Design review of a minibinder against Arachis thioredoxin-like 3-3

The starting design is a 68-residue minibinder that lays two helices against a helix and neighbouring strands of Arachis thioredoxin-like 3-3 isoform X1.

Target sequence: MEKGLSSITTSSSKEGLPLTPHSNFKTASTDDDLAHILFNIKSSKTSAVINYGASWCRVCSEILPAFHRLSNNFPKLSFVYADIDECPETTQHIRYTPTFQFFRDGEKVDEMYGAGEERLRDRVWLHS

Starting design: QEMLEYLTYMQEATVQEEGVPLQENKRLLKKGDKASKKKIKEINKKLKSYRKTLKMLEEMIAAARASQ

The predicted pose of the binder on its target:
């Protein structure tokens, strides 16, 4: 019972990632951006999840839409995407992509490696 | 053998995955508010699945060792 492809509902995200963040979603495009975001998480005691990825990482590209959708479902968490090649100094400790780091009240409480969309949803829910 | 190594790896991985919600349960128990109690119930459902998997792995490992 297909309603057809009229109106092509997938037209909104031709750019891949939103260039303008949602109120709770940010992209770090430089080491300075990421350093400020990390500082603000700590100083403001923010609860957040950071997705460390890379443009060459196929798994990173495949899970990013789910990461975006989660930001809509958990508006009280801050969601951050950081490309490790654009933030090489602040991400030099990241050994796997994707890596997800979870913060509660400014403190890191969990770290998850690799993609698993269901696993990611469970961890975001767990730390929400 | 290869089966025992695989089962032991799966057991260790399952224990590590179980540890994350267990730690969150400890935090939520300390908080004690109504929202935390509700979330603990949901976490306990996930923990039951891990415990079932761990029991099965323990039995399979014991059987594999007995055949050595």
């Amino acid at each position: 019972m297909e309603k057809g492809l009229s109106s092509i509902t997938t037209s909104s995200s031709k750019e891949g990632l939103p260039l303008t963040p949602h109120s709770n979603f940010k992209t770090a495009s430089t080491d300075d951006d990421l350093a400020h975001i990390l500082f603000n998480i700590k100083s403001s005691k923010t609860s957040a999840v950071i997705n460390y990825g890379a443009s060459w990482c196929r798994v990173c590209s495949e899970i990013l839409p789910a990461f975006h959708r989660l930001s809509n479902n958990f508006p009280k968490l801050s969601f951050v995407y950081a490309d490790i090649d654009e933030c090489p100094e602040t991400t030099q400790h990241i050994r796997y992509t994707p890596t997800f780091q979870f913060f509660r009240d400014g403190e890191k409480v969990d770290e998850m490696y690799g993609a698993g969309e269901e696993r990611l949803r469970d961890r975001v829910w767990l730390h929400s | 053998q290869e089966m025992l190594e695989y089962l032991t790896y799966m057991q260790e991985a399952t224990v590590q995955e179980e540890g994350v919600p267990l730690q969150e349960n400890k935090r939520l128990l300390k908080k004690g508010d109504k929202a935390s109690k509700k979330k603990i119930k949901e976490i306990n459902k996930k923990l039951k699945s891990y415990r079932k998997t761990l029991k099965m792995l323990e039995e399979m490992i014991a059987a594999a060792r007995a055949s050595q």

On binder helix 1, Glu17 forms salt bridges with target Arg119 and Arg123, while Val20, Pro21 and Glu24 rest against target Leu126. Glu24 also pairs with target Arg104, which lies close to binder Arg27. On helix 2, Lys39, Glu42, Ile43 and Lys46 gather around target Trp125. Lys39 hydrogen-bonds to the target's C-terminal backbone, and Lys46 pairs with target Asp122.

Throughout, residues numbered up to 68 are the binder's, and higher numbers are the target's. Every structure and outcome here reflects a computed view of the interface, with no laboratory measurement behind it. Each mutant is compared with the parent sequence, meaning the best design so far.

1. I43M scores far below the starting design. Ile43 sits against target Trp125 and Leu126, and with methionine the binder cannot be placed reliably. A compact, branched side chain may fit this hydrophobic patch better than a long, flexible one.

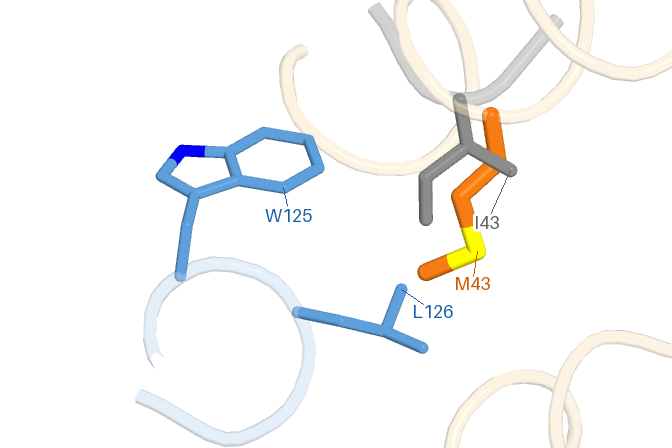
I43M beside target Trp125 and Leu126, with the old side chain in gray, the new one in orange and target residues in blue. Throughout, dashed lines are the polar contacts of just the one model drawn; the discussion ignores those that don't recur across predictions.

2. P21F/E42F is superior by the score and becomes the parent sequence. Phe21 keeps proline's contact with Leu126 and also reaches Asp122, while Phe42 lies on Trp125 as glutamate did. The Val20 contact with Leu126 and the Lys46 contact with Trp125 disappear. Replacing a helical proline with a larger nonpolar residue plausibly helps, but neither swap is tested alone.

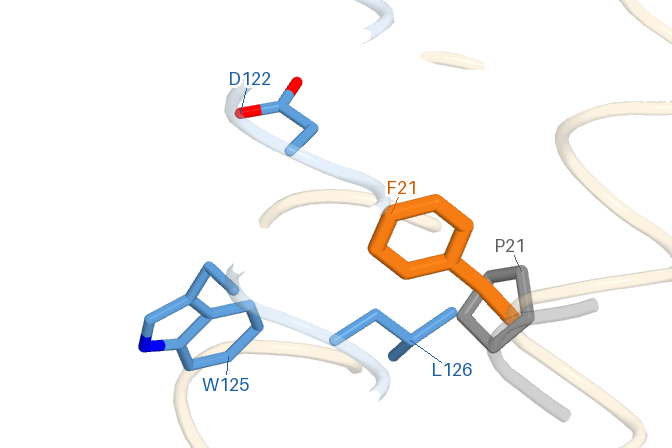
P21F with target Asp122, Trp125 and Leu126.

3. F21E/K46R scores below the parent sequence. Glu21 still touches Leu126 and pairs with Arg123, but Arg46 gives up lysine's salt bridges to Glu118 and Asp122 and approaches the like-charged Arg123. The binder shifts, and Glu17 loses its own bridge to Arg123, so the new ion pair may merely replace an old one.

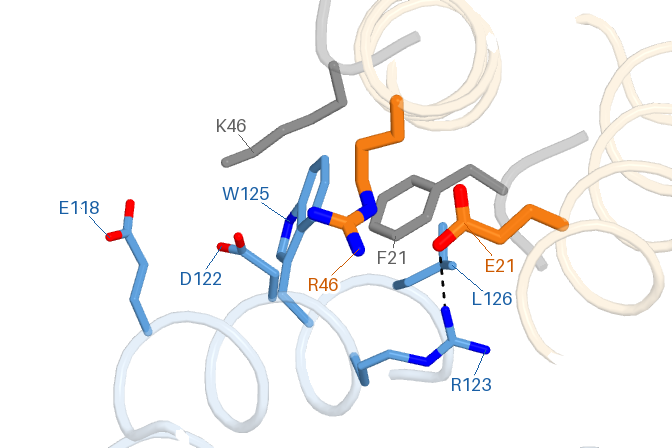
F21E/K46R among target Glu118, Asp122, Arg123, Trp125 and Leu126.

4. K46Y is inferior by the score. The salt bridges to Glu118 and Asp122 give way to a ring that only grazes Arg119 and Asp122, and the binder moves. Tyrosine seems to add bulk without finding a useful surface.

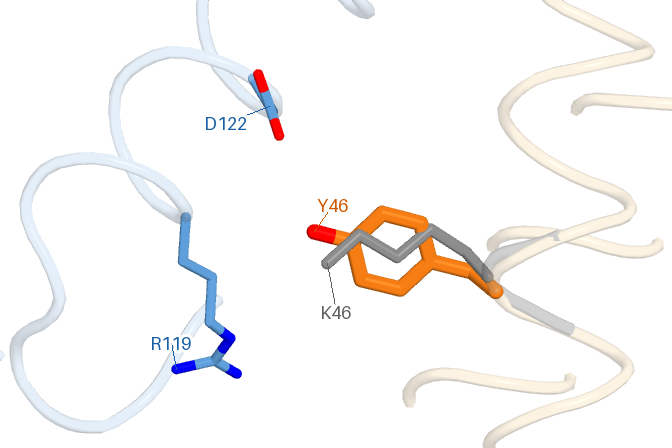
K46Y near target Arg119 and Asp122.

5. With K39L, the mutant scores far below the parent sequence. Lys39 lies along Trp125 and Leu126 and hydrogen-bonds to their backbone and that of Ser128. Leucine's side chain cannot donate such bonds, which probably explains why no dependable binding arrangement emerges.

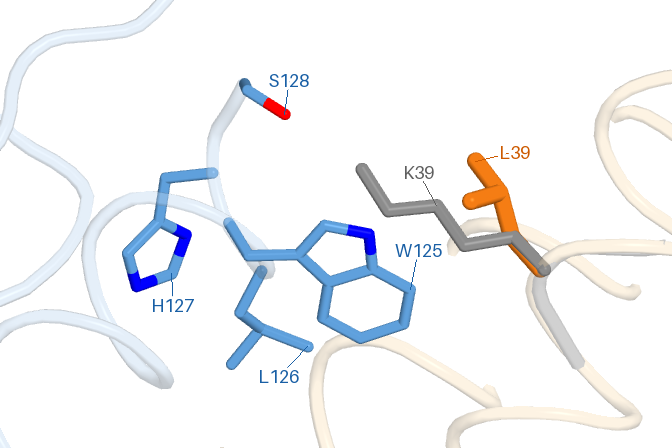
K39L with target Trp125, Leu126, His127 and Ser128.

6. I43A/K46R scores below the parent sequence. Ala43 no longer holds Trp125 and Leu126, while Arg46 keeps the bridge to Asp122 but not to Glu118. The binder shifts, and Lys39 loses its bond to the Leu126 backbone. Lost isoleucine packing is a likely cause, though the two swaps cannot be separated.

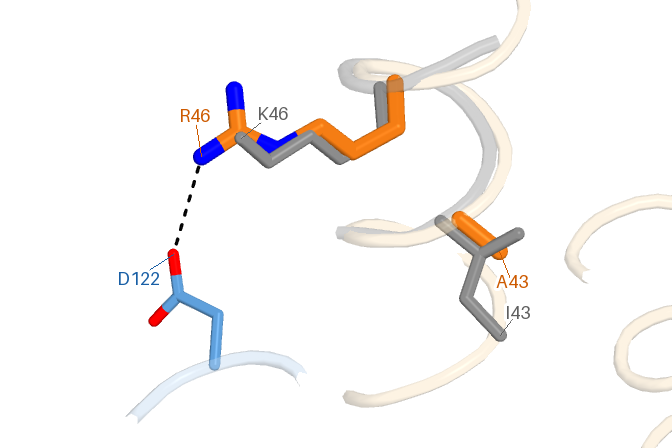
I43A/K46R with target Asp122.

7. K46H scores about level with the parent sequence and is not carried forward. Histidine makes no lasting target contact, so the Lys46 salt bridges appear dispensable. In the shifted pose Phe21 reaches Arg123 and Phe42 reaches Asp122 and Leu126, which may compensate.

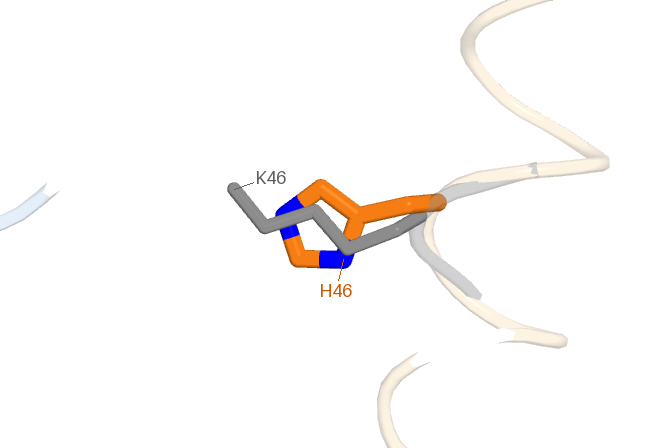
K46H, with no target residue near enough to draw.

8. By the score, E24S/K46E is inferior. Ser24 trades the Arg104 salt bridge and Leu126 packing for a hydrogen bond to the Val109 backbone and contact with Asp110. Glu46 finds no steady partner as the binder moves. Either the lost Arg104 pairing or an acid introduced near Glu118 and Asp122 could be responsible.

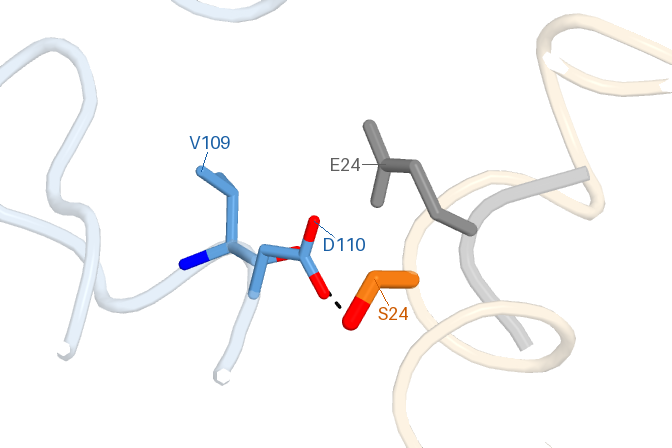
E24S beside target Val109 and Asp110.

9. E17R scores far below the parent sequence. Glu17 pairs with Arg119 and Arg123, whereas Arg17 puts a positive charge next to Arg123. Repulsion is the likely problem, and the displaced binder also loses Glu24's packing against Leu126 and Lys46's bridge to Asp122.

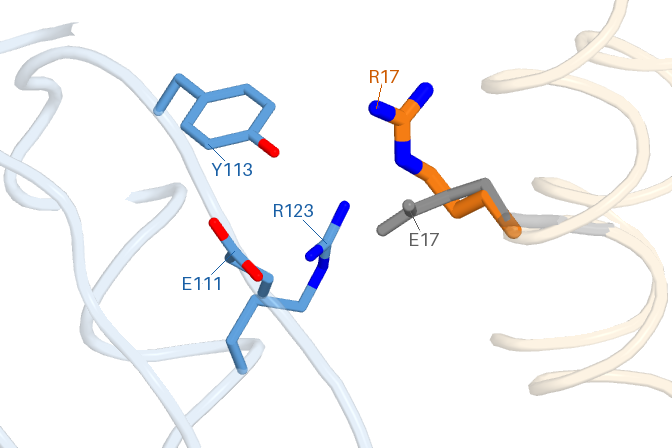
E17R with target Glu111, Tyr113 and Arg123.

10. The R27T/K39I mutant is far inferior by the score, and its placement on the target is uncertain. In the parent sequence, Arg27 leans on Arg104 and Lys39 bonds to the target backbone. The result echoes K39L, suggesting again that a hydrocarbon cannot replace the lysine amine, although R27T may contribute.

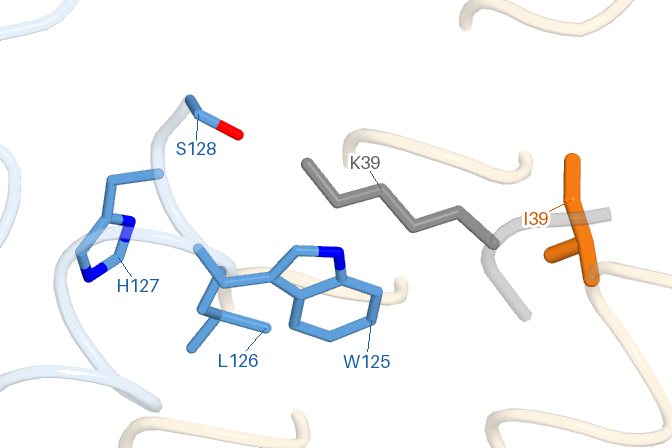
K39I with target Trp125, Leu126, His127 and Ser128.

11. V20T leaves the score essentially unchanged, and valine stays. Threonine keeps the contact with Asp110 but loses Arg123, which Phe21 picks up as the binder shifts. This position seems to tolerate a hydroxyl on a side chain of similar shape.

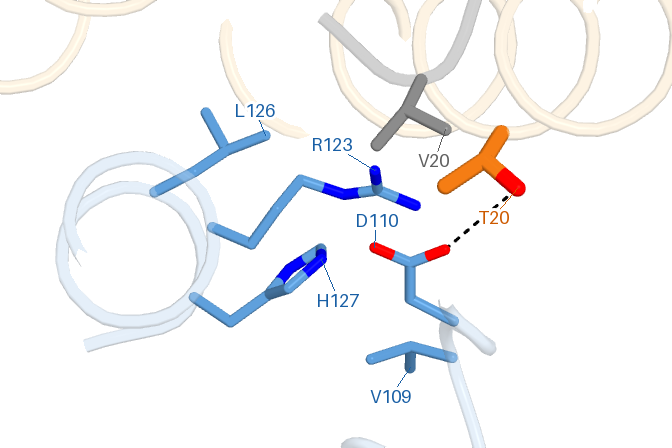
V20T among target Val109, Asp110, Arg123, Leu126 and His127.

12. V20Q/F21L scores below the parent sequence. Gln20 adds a hydrogen bond to the Glu111 backbone, and Leu21 touches Arg123 instead of Asp122 and Leu126. Helix 1 gains contacts with Tyr96 and Tyr113, but Glu24 leaves Leu126 and Lys39 loses its bond to the Trp125 backbone. The new contacts apparently do not repay those losses.

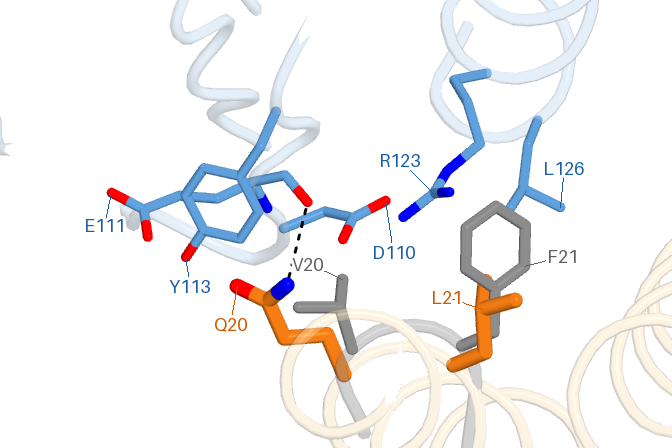
V20Q/F21L with target Asp110, Glu111, Tyr113, Arg123 and Leu126.

13. E17D scores above the parent sequence and is carried forward alongside P21F/E42F. Aspartate keeps the salt bridges to Arg119 and Arg123, and neighbouring Gln16 gains a hydrogen bond to the Glu111 backbone. The shorter side chain may let helix 1 settle more comfortably.

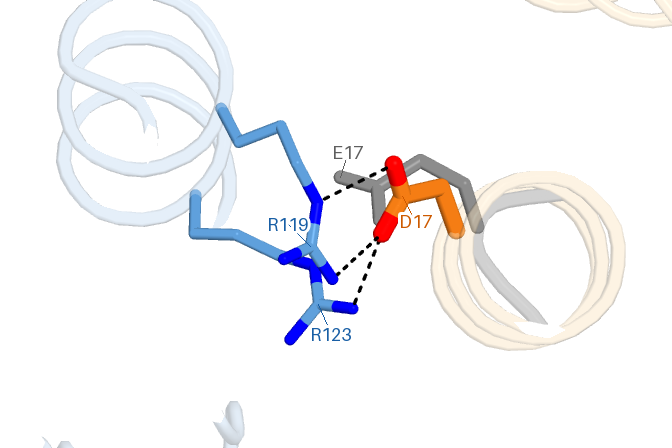
E17D beside target Arg119 and Arg123.

14. E24R/Y50R falls far below the new parent sequence in score, with no trustworthy pose. Glu24 had paired with Arg104 and rested on Leu126, whereas Tyr50 only brushed Asp122. Charge reversal beside Arg104 is the more obvious suspect, but neither swap is isolated.

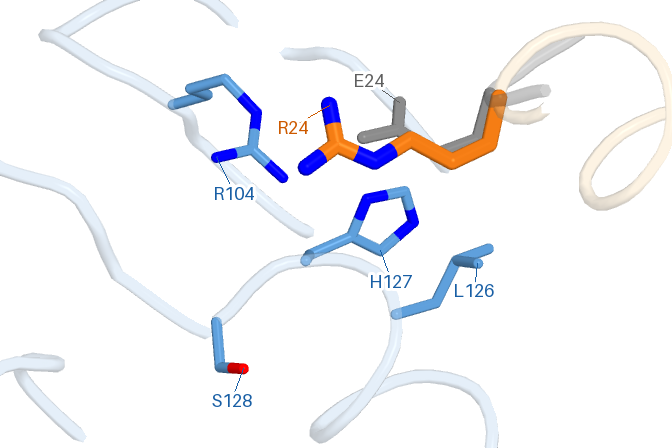
E24R with target Arg104, Leu126, His127 and Ser128.

15. F21R/K39R is far inferior by the score. Arg21 retains Leu126 but brings positive charge close to Arg123. Arg39 still bonds to the Trp125 and Leu126 backbone, yet loses the Ser128 bond and the Leu126 packing. Repulsion and a poorer fit at the target's C-terminus may both matter.

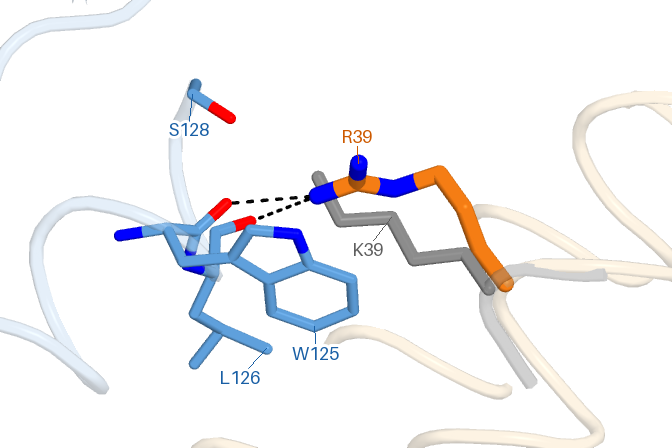
K39R beside target Trp125, Leu126 and Ser128.

16. R27Y scores far below the parent sequence. Tyrosine lies against Arg104 as arginine did, and it removes an apparently unfavorable pairing of like charges. The contacts do not explain this result.

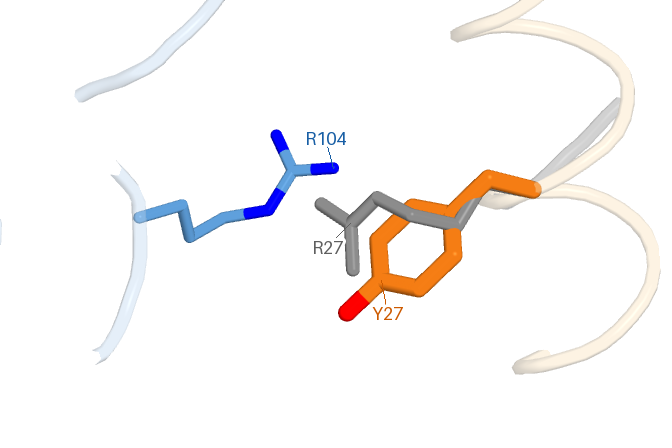
R27Y next to target Arg104.

17. By the score, Q16F/E24D is far inferior. Phe16 loses glutamine's bond to the Glu111 backbone and only skims Asp110, Glu111 and Arg123. Asp24 preserves the Arg104 bridge and Leu126 packing. The visible loss is at position 16, though the shorter acid could also carry a cost.

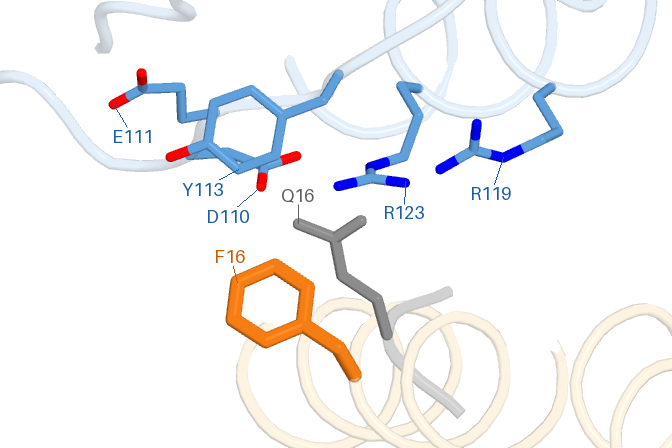
Q16F among target Asp110, Glu111, Tyr113, Arg119 and Arg123.

18. D17L/F42E scores above the parent sequence and is kept. Leu17 gives up the salt bridges and lies against Arg123, while the restored Glu42 stays on Trp125. Tyr9 and Ala13 now engage Arg119, and Val20 regains Leu126, although Gln16 loses its bond to Glu111. Nonpolar packing along an arginine can evidently stand in for ion pairing, but the gain cannot be assigned to either swap.

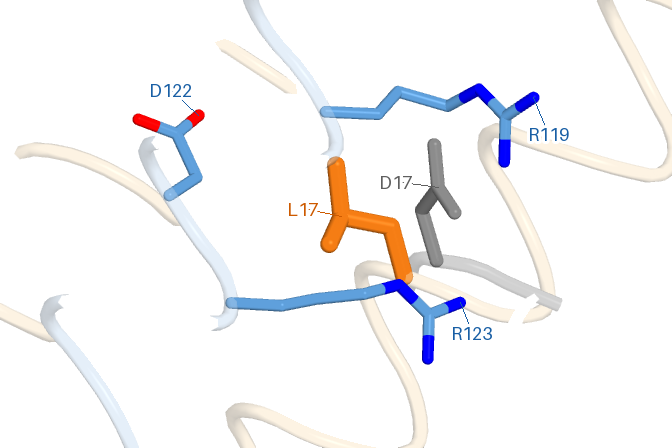
D17L with target Arg119, Asp122 and Arg123.

The best design overall is the product of mutant 18: QEMLEYLTYMQEATVQLEGVFLQENKRLLKKGDKASKKKIKEINKKLKSYRKTLKMLEEMIAAARASQ

It differs from the start only by E17L/P21F, scores far above it, and has a confidently predicted interface.

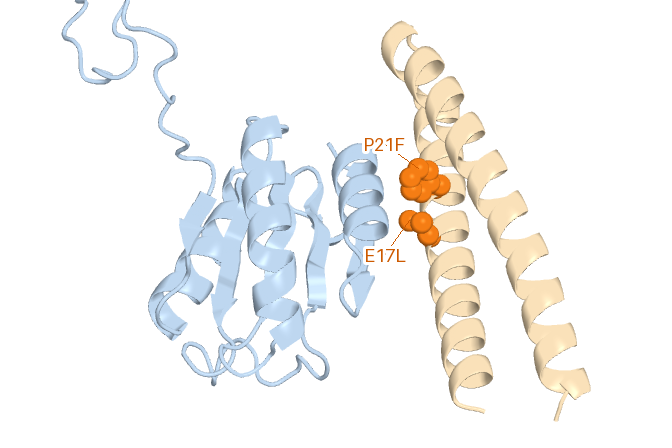
The whole final complex, with the target in pale blue, the binder in pale orange and side chains that differ from the start as orange spheres.

The predictions favor a binder that encloses target Trp125 and Leu126. That means phenylalanine at binder position 21, isoleucine at 43, and lysine at 39 to hydrogen-bond to the target's C-terminal backbone. Beside target Arg104 they favor Glu24 together with Arg27, although the arginine's role is unexplained. Position 17, facing target Arg119 and Arg123, accepts a short acid or, in the best design, leucine, and Gln16 offers a nearby hydrogen bond. There is more freedom at position 20 (valine or threonine), 42 (glutamate or phenylalanine) and 46 (lysine or histidine).

Single swaps argue against arginine at 17, tyrosine at 27 or 46, leucine at 39 and methionine at 43. Paired swaps suggest, less firmly, that predicted binding also suffers from a charged residue at 21, loss of the acid at 24, a bulky ring at 16 or a small side chain at 43.